# Shaping a nanobody against a Dabb family protein

A cysteine, set in a helix with two neighboring lysines, marks this site on a Dabb family protein from Bacillota. Every structure and binding outcome here comes from computation, and none has been measured.

Target, possibly one domain of the protein: MKIESEVTMTHIVFFKLKESTPENQDQLAAILNKMQGKIDLVHEMEVGKDFLHSDRSFDVALIVRLDKENLDAYQNNALHCACKKEFAPLVDYSKTVDFE

Starting nanobody: QVQLVESGGGSVQAGGSLRLSCAASGNTDSIFVMGWFRQGPGKEREGVASIDTVNGRTYYTDSVKGRFTISQDNAKNTIYLQMNSLKPEDTAMYFCAGSQDLDYRLVSENDYKYWGRGTQVTVSS

Predicted complex (target, then binder):
């Protein structure tokens, strides 16, 4: 019987702001970046601001790579939840994809 | 962890009203949307209404729009479902649910992580 290595996953979140302004994009990105390097479970974190502003565009993206087994711990992490409470008033809705 | 407890169910004549409550306790910091689901006899559980606990925005299925109102009291970690103009078709077990997502328009069971045990609503003709 072989023991497999930890499975790395990618967690992607696209945020749509209530008001899609550069100032609100900056504010959301700044709050998300408070997590950068602060959550031991996270291998990589990237925050991107959309520049195209088309009818199909979202406003900010968050990309997180972590071990698949740690997704629940990440979602319940105290800093993650605190940041989410801080930026939630800016956000209209979000959509996610999770893959290996 | 997280406990959701529903109350306020009961029996009522068609045209009547009931108000359901759902109190959340435990580690509720990760809950951003709460909702009500219902399951009638021999039917699949279906979404009824949801509320964004931070922004207060609400969503309703067409079958209850205009008759039901979801609301919240953040100081008590409690949501409510005011059910007016009740019909026999509203007879169901009603469940409170909680989600970590920010999308207040969540009506799928798969979007909700936390569930109460339910409270029975019976509407007689």
């Amino acid at each position: 019987m072989k023991i497999e290595s930890e499975v790395t996953m990618t967690h992607i979140v696209f945020f749509k702001l209530k008001e899609s302004t550069p100032e609100n994009q900056d504010q959301l990105a700044a709050i998300l970046n408070k997590m950068q390097g602060k959550i031991d479970l996270v291998h990589e974190m990237e925050v991107g601001k959309d520049f195209l502003h088309s009818d199909r565009s979202f406003d900010v993206a968050l990309i997180v790579r972590l071990d698949k087994e740690n997704l629940d711990a990440y979602q319940n992490n105290a800093l993650h939840c605190a940041c989410k409470k801080e930026f939630a008033p800016l956000v209209d809705y979000s959509k996610t994809v999770d893959f290996e | 962890q997280v406990q959701l407890v529903e109350s306020g169910g009961g029996s009522v004549q068609a045209g009547g009203s009931l108000r359901l409550s759902c109190a959340a306790s435990g580690n509720t910091d990760s809950i951003f949307v709460m909702g009500w689901f219902r399951q009638g006899p021999g039917k699949e559980r279906e979404g009824v209404a949801s509320i964004d606990t931070v922004n207060g925005r609400t969503y309703y299925t067409d079958s209850v729009k205009g008759r039901f109102t979801i609301s919240q009291d953040n100081a008590k970690n409690t949501i409510y479902l005011q059910m007016n103009s009740l019909k026999p078709e509203d007879t169901a077990m009603y469940f409170c649910a909680g989600s970590q997502d920010l999308d207040y328009r969540l009506v799928s069971e798969n979007d909700y992580k936390y569930w109460g045990r339910g409270t029975q609503v019976t509407v007689s003709s």

Numbering is sequential along each chain, without antibody-specific conventions. Edited residues belong to the binder and their contact partners to the target. The baseline is the best design so far.

## 1. What does asparagine 55 to valine do?

Result: The edit is predicted to strengthen binding and enters the baseline. In CDR2, Asn55 hydrogen-bonds to the target's Lys18 and Ala88 backbone. Valine instead rests against Pro89, whose nonpolar ring probably suits it. Elsewhere, binder Phe32 gains contact with target Cys81.

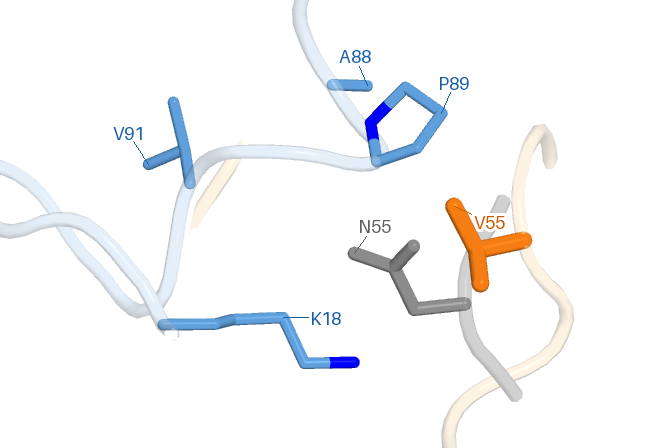
Asparagine 55 to valine near Lys18, Ala88 and Pro89, with the old side chain gray, the new orange and target residues blue. Here and below, any dashes link polar atoms that lie close in one sampled model; only those that persist from model to model count as bonds in the text.

## 2. What about arginine 57 to tyrosine with arginine 105 to valine?

Result: Predicted binding weakens sharply, and no reliable pose emerges. In the baseline, Arg57 (CDR2) hydrogen-bonds to the target's Val91 backbone, while Arg105 (CDR3) forms a salt bridge with Asp92. Either loss could matter.

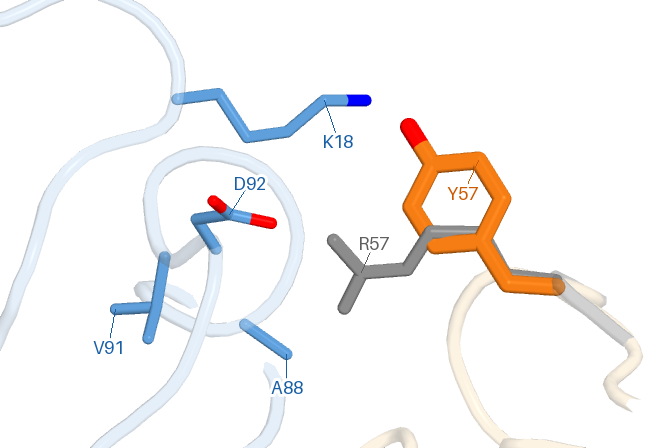
Arginine 57 to tyrosine, overlaid on the baseline pose near Val91 and Asp92.

## 3. How does valine 55 to asparagine fare with leucine 106 to threonine?

Result: This pair is predicted to weaken binding. Asn55 regains its bond to the target's Ala88 backbone but gives up Pro89, in keeping with design 1. Position 106 makes no lasting contact either way.

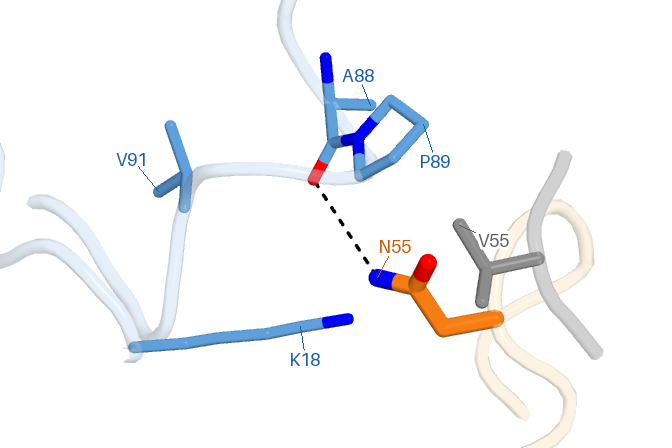
Valine 55 to asparagine beside Ala88 and Pro89.

## 4. What does arginine 57 to tyrosine do alone?

Result: Binding is predicted to weaken greatly, again without a dependable pose, so this edit could by itself explain design 2. A rigid ring may fit poorly where flexible arginine reaches the target's Val91 backbone.

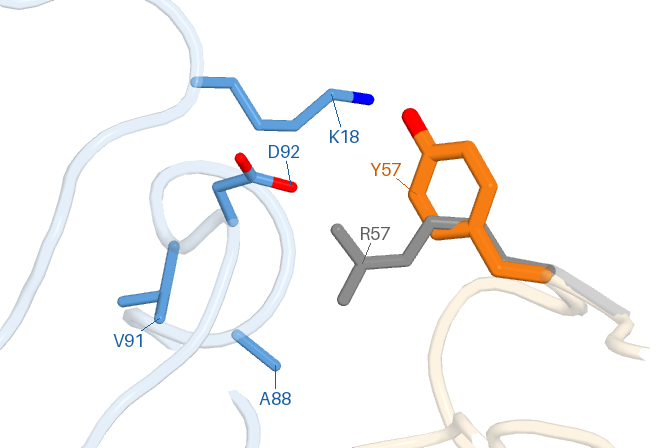
Arginine 57 to tyrosine, overlaid on the baseline pose near Lys18 and Val91.

## 5. What follows from phenylalanine 32 to tyrosine with aspartate 101 to glutamate?

Result: Weaker binding is predicted. Phe32 in CDR1 lies against the target's Cys81, Lys84 and Lys85, whereas tyrosine keeps only Lys84. Its hydroxyl may be unwelcome there, though Glu101, which grazes Thr96, could also contribute.

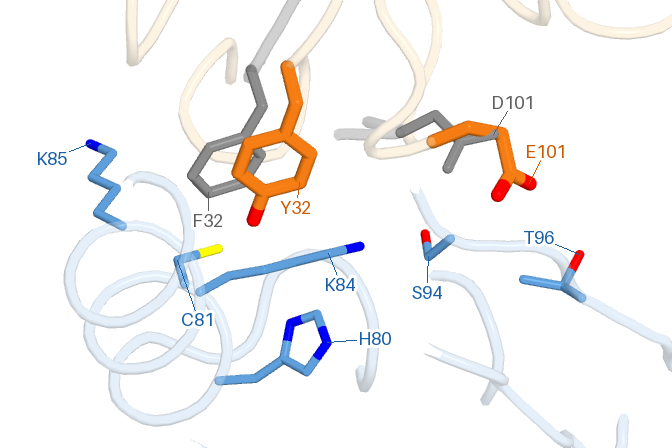
Phenylalanine 32 to tyrosine and aspartate 101 to glutamate, with Cys81, Lys84, Lys85 and Thr96.

## 6. And valine 54 to threonine with valine 55 to leucine?

Result: Together they are expected to weaken binding. Val54 sits against the target's Lys85 and Ala88, which the more polar threonine only brushes. Leu55 keeps the Pro89 contact, so looser packing at 54 is a plausible but unisolated cause.

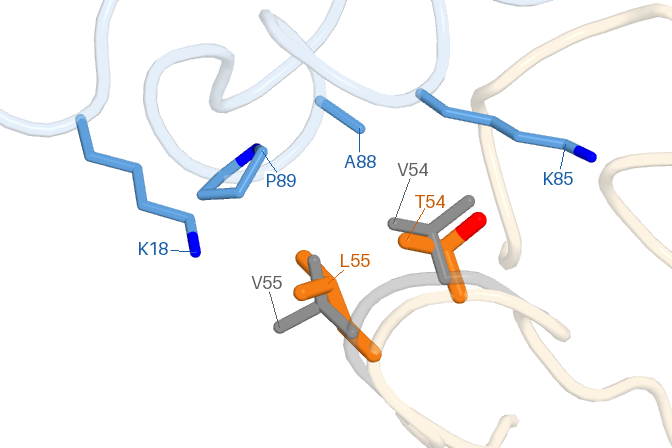
Valine 54 to threonine and valine 55 to leucine near Lys85, Ala88 and Pro89.

## 7. What comes of serine 30 to tyrosine with glutamine 100 to threonine?

Result: Predicted binding is far weaker, and the pose is uncertain. In the baseline, Ser30 (CDR1) hydrogen-bonds to the target's Asn76, and Gln100 (CDR3) lies against Gln75. Tyrosine may be too bulky, or threonine too short.

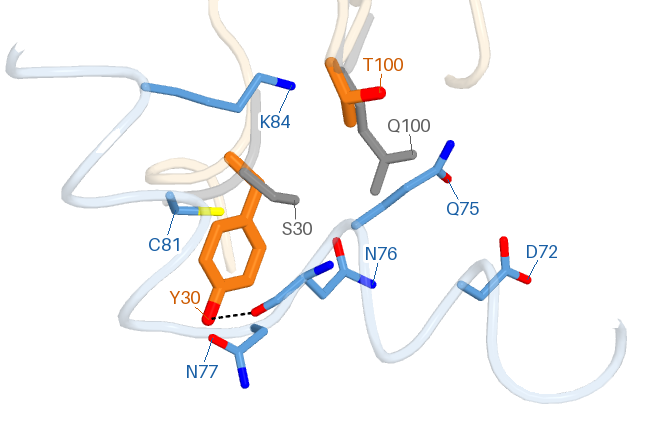
Serine 30 to tyrosine and glutamine 100 to threonine near Gln75 and Asn76.

## 8. What is the effect of arginine 105 to asparagine?

Result: The edit is predicted to weaken binding. Arginine gives the target's Asp92 both a salt bridge and a backbone hydrogen bond. Asparagine holds no steady contact, presumably lacking the reach and charge.

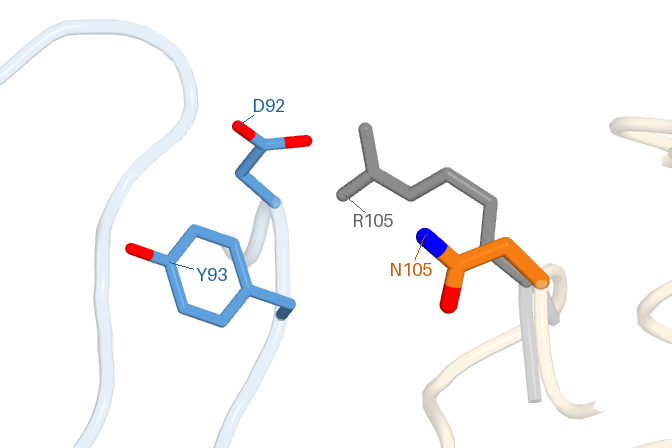
Arginine 105 to asparagine beside Asp92 and Tyr93.

## 9. How does arginine 57 to aspartate compare?

Result: Predicted binding is essentially unchanged, and the baseline stays. Aspartate turns a like-charge encounter with the target's Lys18 into a salt bridge but loses the Val91 backbone bond. The two effects may cancel.

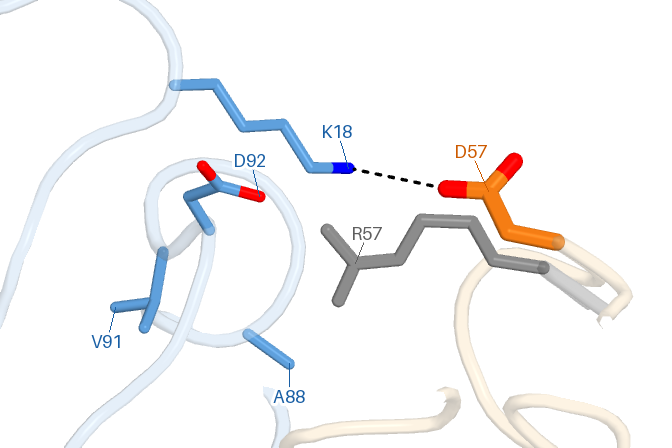
Arginine 57 to aspartate near Lys18 and Val91.

## 10. What about serine 30 to phenylalanine with aspartate 103 to tyrosine?

Result: The model predicts much weaker binding. Phe30 still touches the target's Asn76 but cannot hydrogen-bond to it. Position 103 stays against Tyr93, while binder Arg105 loses its hold on Asp92. Either edit could be responsible.

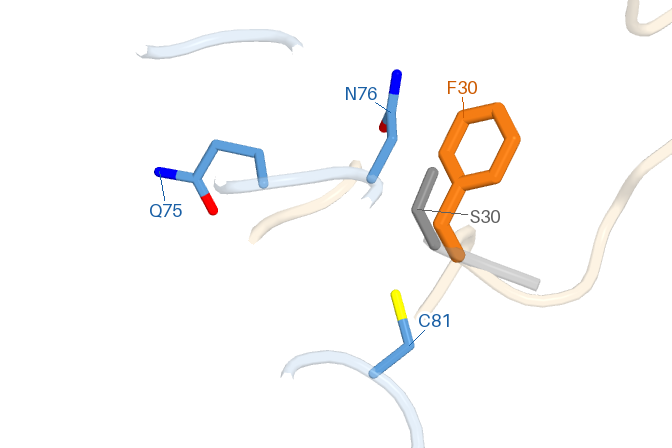
Serine 30 to phenylalanine near Gln75, Asn76 and Cys81.

## 11. What happens with arginine 57 to phenylalanine?

Result: Binding is predicted to weaken severely, with no trustworthy pose. Aspartate also gives up the bond to the target's Val91 and is tolerated, so the likelier problem is an uncharged, bulky ring.

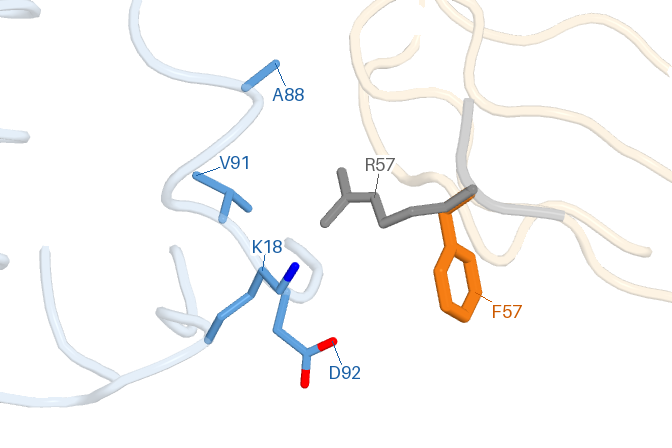
Arginine 57 to phenylalanine, overlaid on the baseline pose near Lys18 and Val91.

## 12. How does glutamine 100 to tyrosine fare with leucine 102 to isoleucine?

Result: The pair is predicted to strengthen binding, and both edits join the baseline. Tyr100 keeps glutamine's contact with the target's Gln75 and its backbone bond to Lys84, adding hydrogen bonds to Asp72 and Asn76. Ile102 keeps Lys84 and Phe87 and also reaches Val91. Added polar bonds and fuller nonpolar packing may both help.

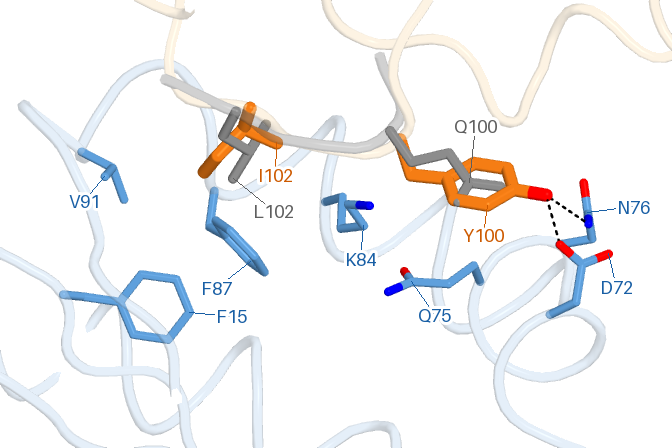
Glutamine 100 to tyrosine and leucine 102 to isoleucine among Asp72, Asn76, Phe87 and Val91.

## 13. And aspartate 29 to glutamate with arginine 105 to tyrosine?

Result: A large drop in binding is predicted. Glu29 in CDR1 only skims the target's Lys85, where aspartate forms a salt bridge, and Tyr105 loses Asp92. Binder Arg57 picks up a bridge to Asp92, apparently without making up the loss.

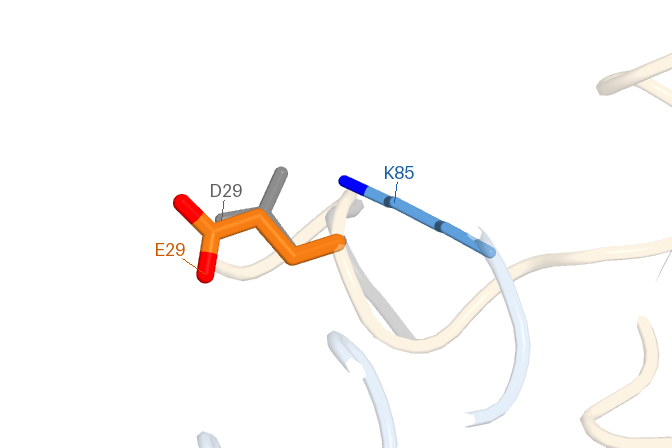
Aspartate 29 to glutamate beside Lys85.

## 14. What follows from aspartate 29 to asparagine with valine 54 to glutamine?

Result: These edits are expected to weaken binding. Asn29 replaces the salt bridge to the target's Lys85 with a hydrogen bond, and Gln54 keeps valine's contacts with Lys85 and Ala88. Lost charge or added polarity could explain the drop.

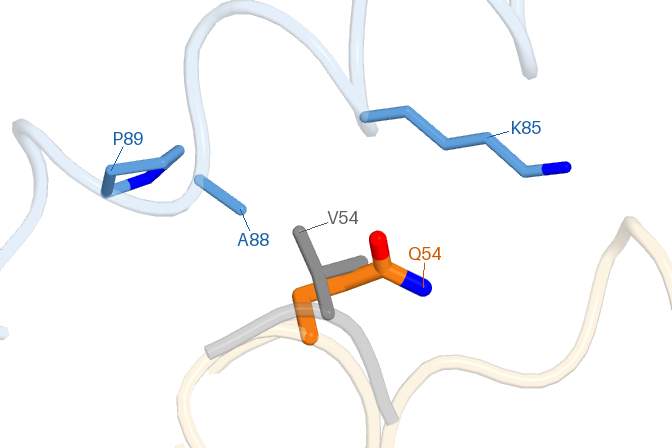
Valine 54 to glutamine near Lys85, Ala88 and Pro89.

## 15. What comes of valine 54 to alanine with tyrosine 100 to lysine?

Result: Predicted binding falls steeply, leaving no credible pose. Alanine offers less surface to the target's Lys85 and Ala88, and lysine probably cannot reproduce tyrosine's fit against Gln75 and Asn76. Their shares are unknown.

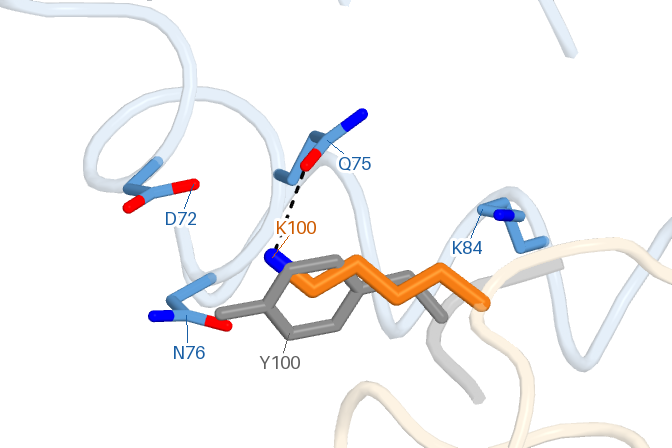
Tyrosine 100 to lysine near Asp72, Gln75, Asn76 and Lys84.

## 16. What about isoleucine 102 to aspartate with glutamate 109 to valine?

Result: The pair is predicted to weaken binding greatly. Asp102 keeps the target's Lys84 but loses Phe87 and Val91. A charge in this nonpolar patch is the likelier cause, since position 109 has no stable contact before or after.

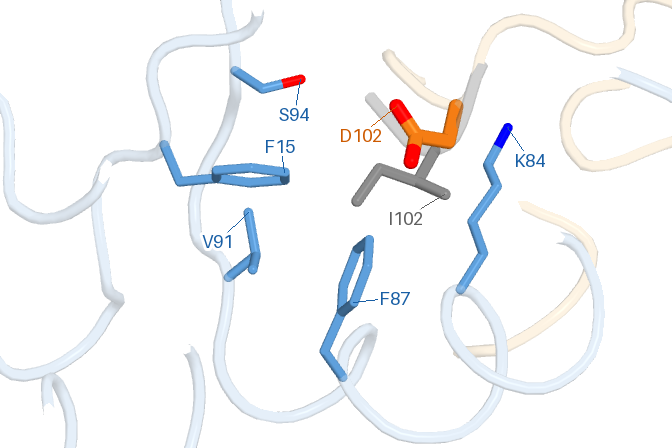
Isoleucine 102 to aspartate near Phe15, Lys84, Phe87 and Val91.

## 17. How does phenylalanine 32 to tyrosine fare with arginine 105 to tyrosine?

Result: Far weaker binding is predicted, with no convincing pose. Designs 5 and 13 suggest that two losses may combine here: packing on the target's Cys81 and Lys85, and the salt bridge to Asp92.

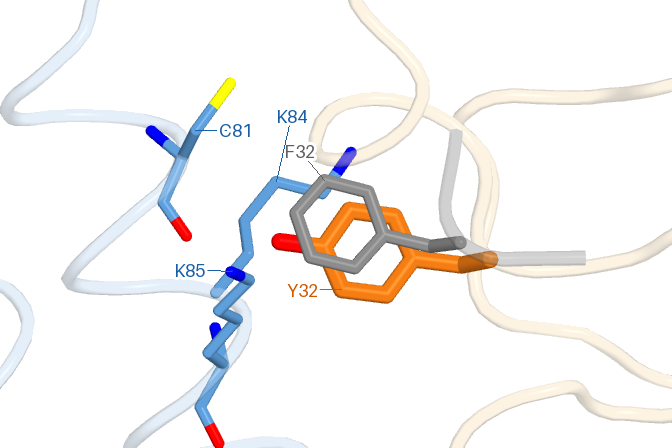
Phenylalanine 32 to tyrosine near Cys81, Lys84 and Lys85.

## 18. What does phenylalanine 32 to aspartate do?

Result: This edit is predicted to weaken binding drastically, and the pose is unresolved. The target's Lys84 and Lys85 might seem to invite an acid, but their hydrocarbon stems and Cys81 apparently favor a nonpolar ring.

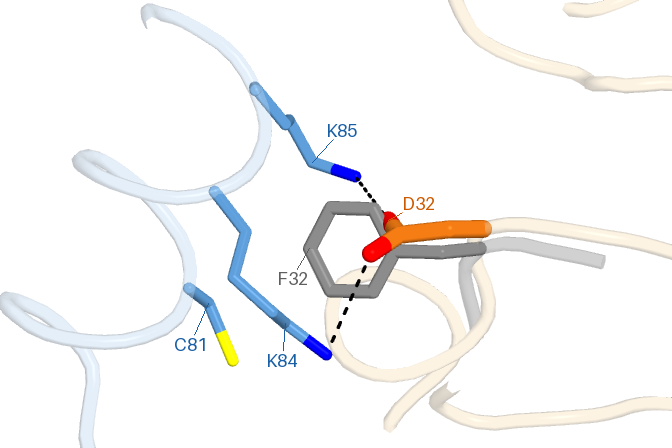
Phenylalanine 32 to aspartate near Cys81, Lys84 and Lys85.

## 19. And aspartate 101 to serine with valine 107 to threonine?

Result: Binding is predicted to strengthen, and both edits enter the baseline. Neither CDR3 position touches the target steadily before or after, so contacts do not explain the gain.

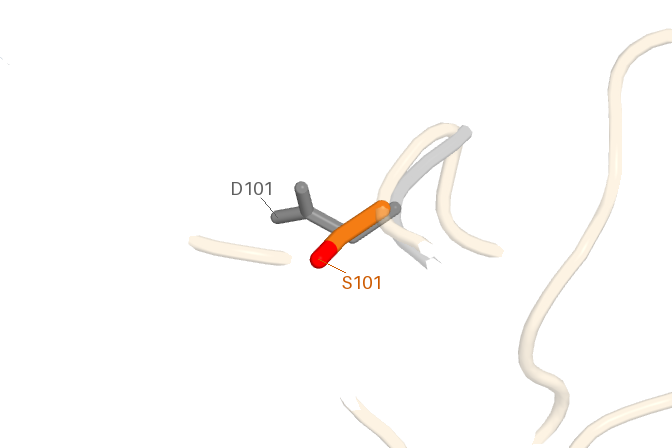
Aspartate 101 to serine, with no target residue close enough to draw.

## What does this target want from a binder?

Design 19 is the best overall, carrying Val55, Tyr100, Ser101, Ile102 and Thr107. It is predicted to bind far more strongly than the start, with a confidently modelled interface.

Final nanobody: QVQLVESGGGSVQAGGSLRLSCAASGNTDSIFVMGWFRQGPGKEREGVASIDTVVGRTYYTDSVKGRFTISQDNAKNTIYLQMNSLKPEDTAMYFCAGSYSIDYRLTSENDYKYWGRGTQVTVSS

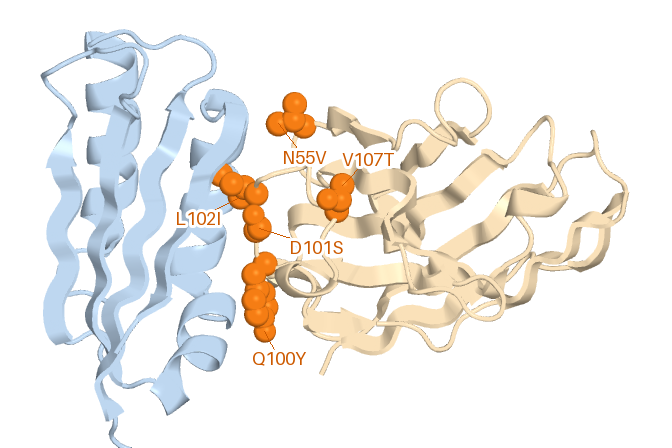
The final complex, with the target pale blue, the binder pale orange and side chains that differ from the start as orange spheres.

The predictions favor a nonpolar center. Binder Phe32 covers the target's Cys81, Lys84 and Lys85, valines 54 and 55 cover Ala88 and Pro89, and Ile102 meets Phe15, Phe87 and Val91.

Around it, they favor well-placed polar groups: a small Ser30 at the target's Asn76, Tyr100 bonding to Asp72 and Asn76, and Arg105 pairing with Asp92. The unedited binder Lys113 also pairs with Asp72. Position 57 accepts either arginine or aspartate.

Single edits argue against aromatic rings at binder position 57, an acid at 32 and trading away Arg105. Less certainly, because the evidence comes from paired edits, the predictions disfavor bulk at 30, replacing Asp29 or Val54, and a charge at 102.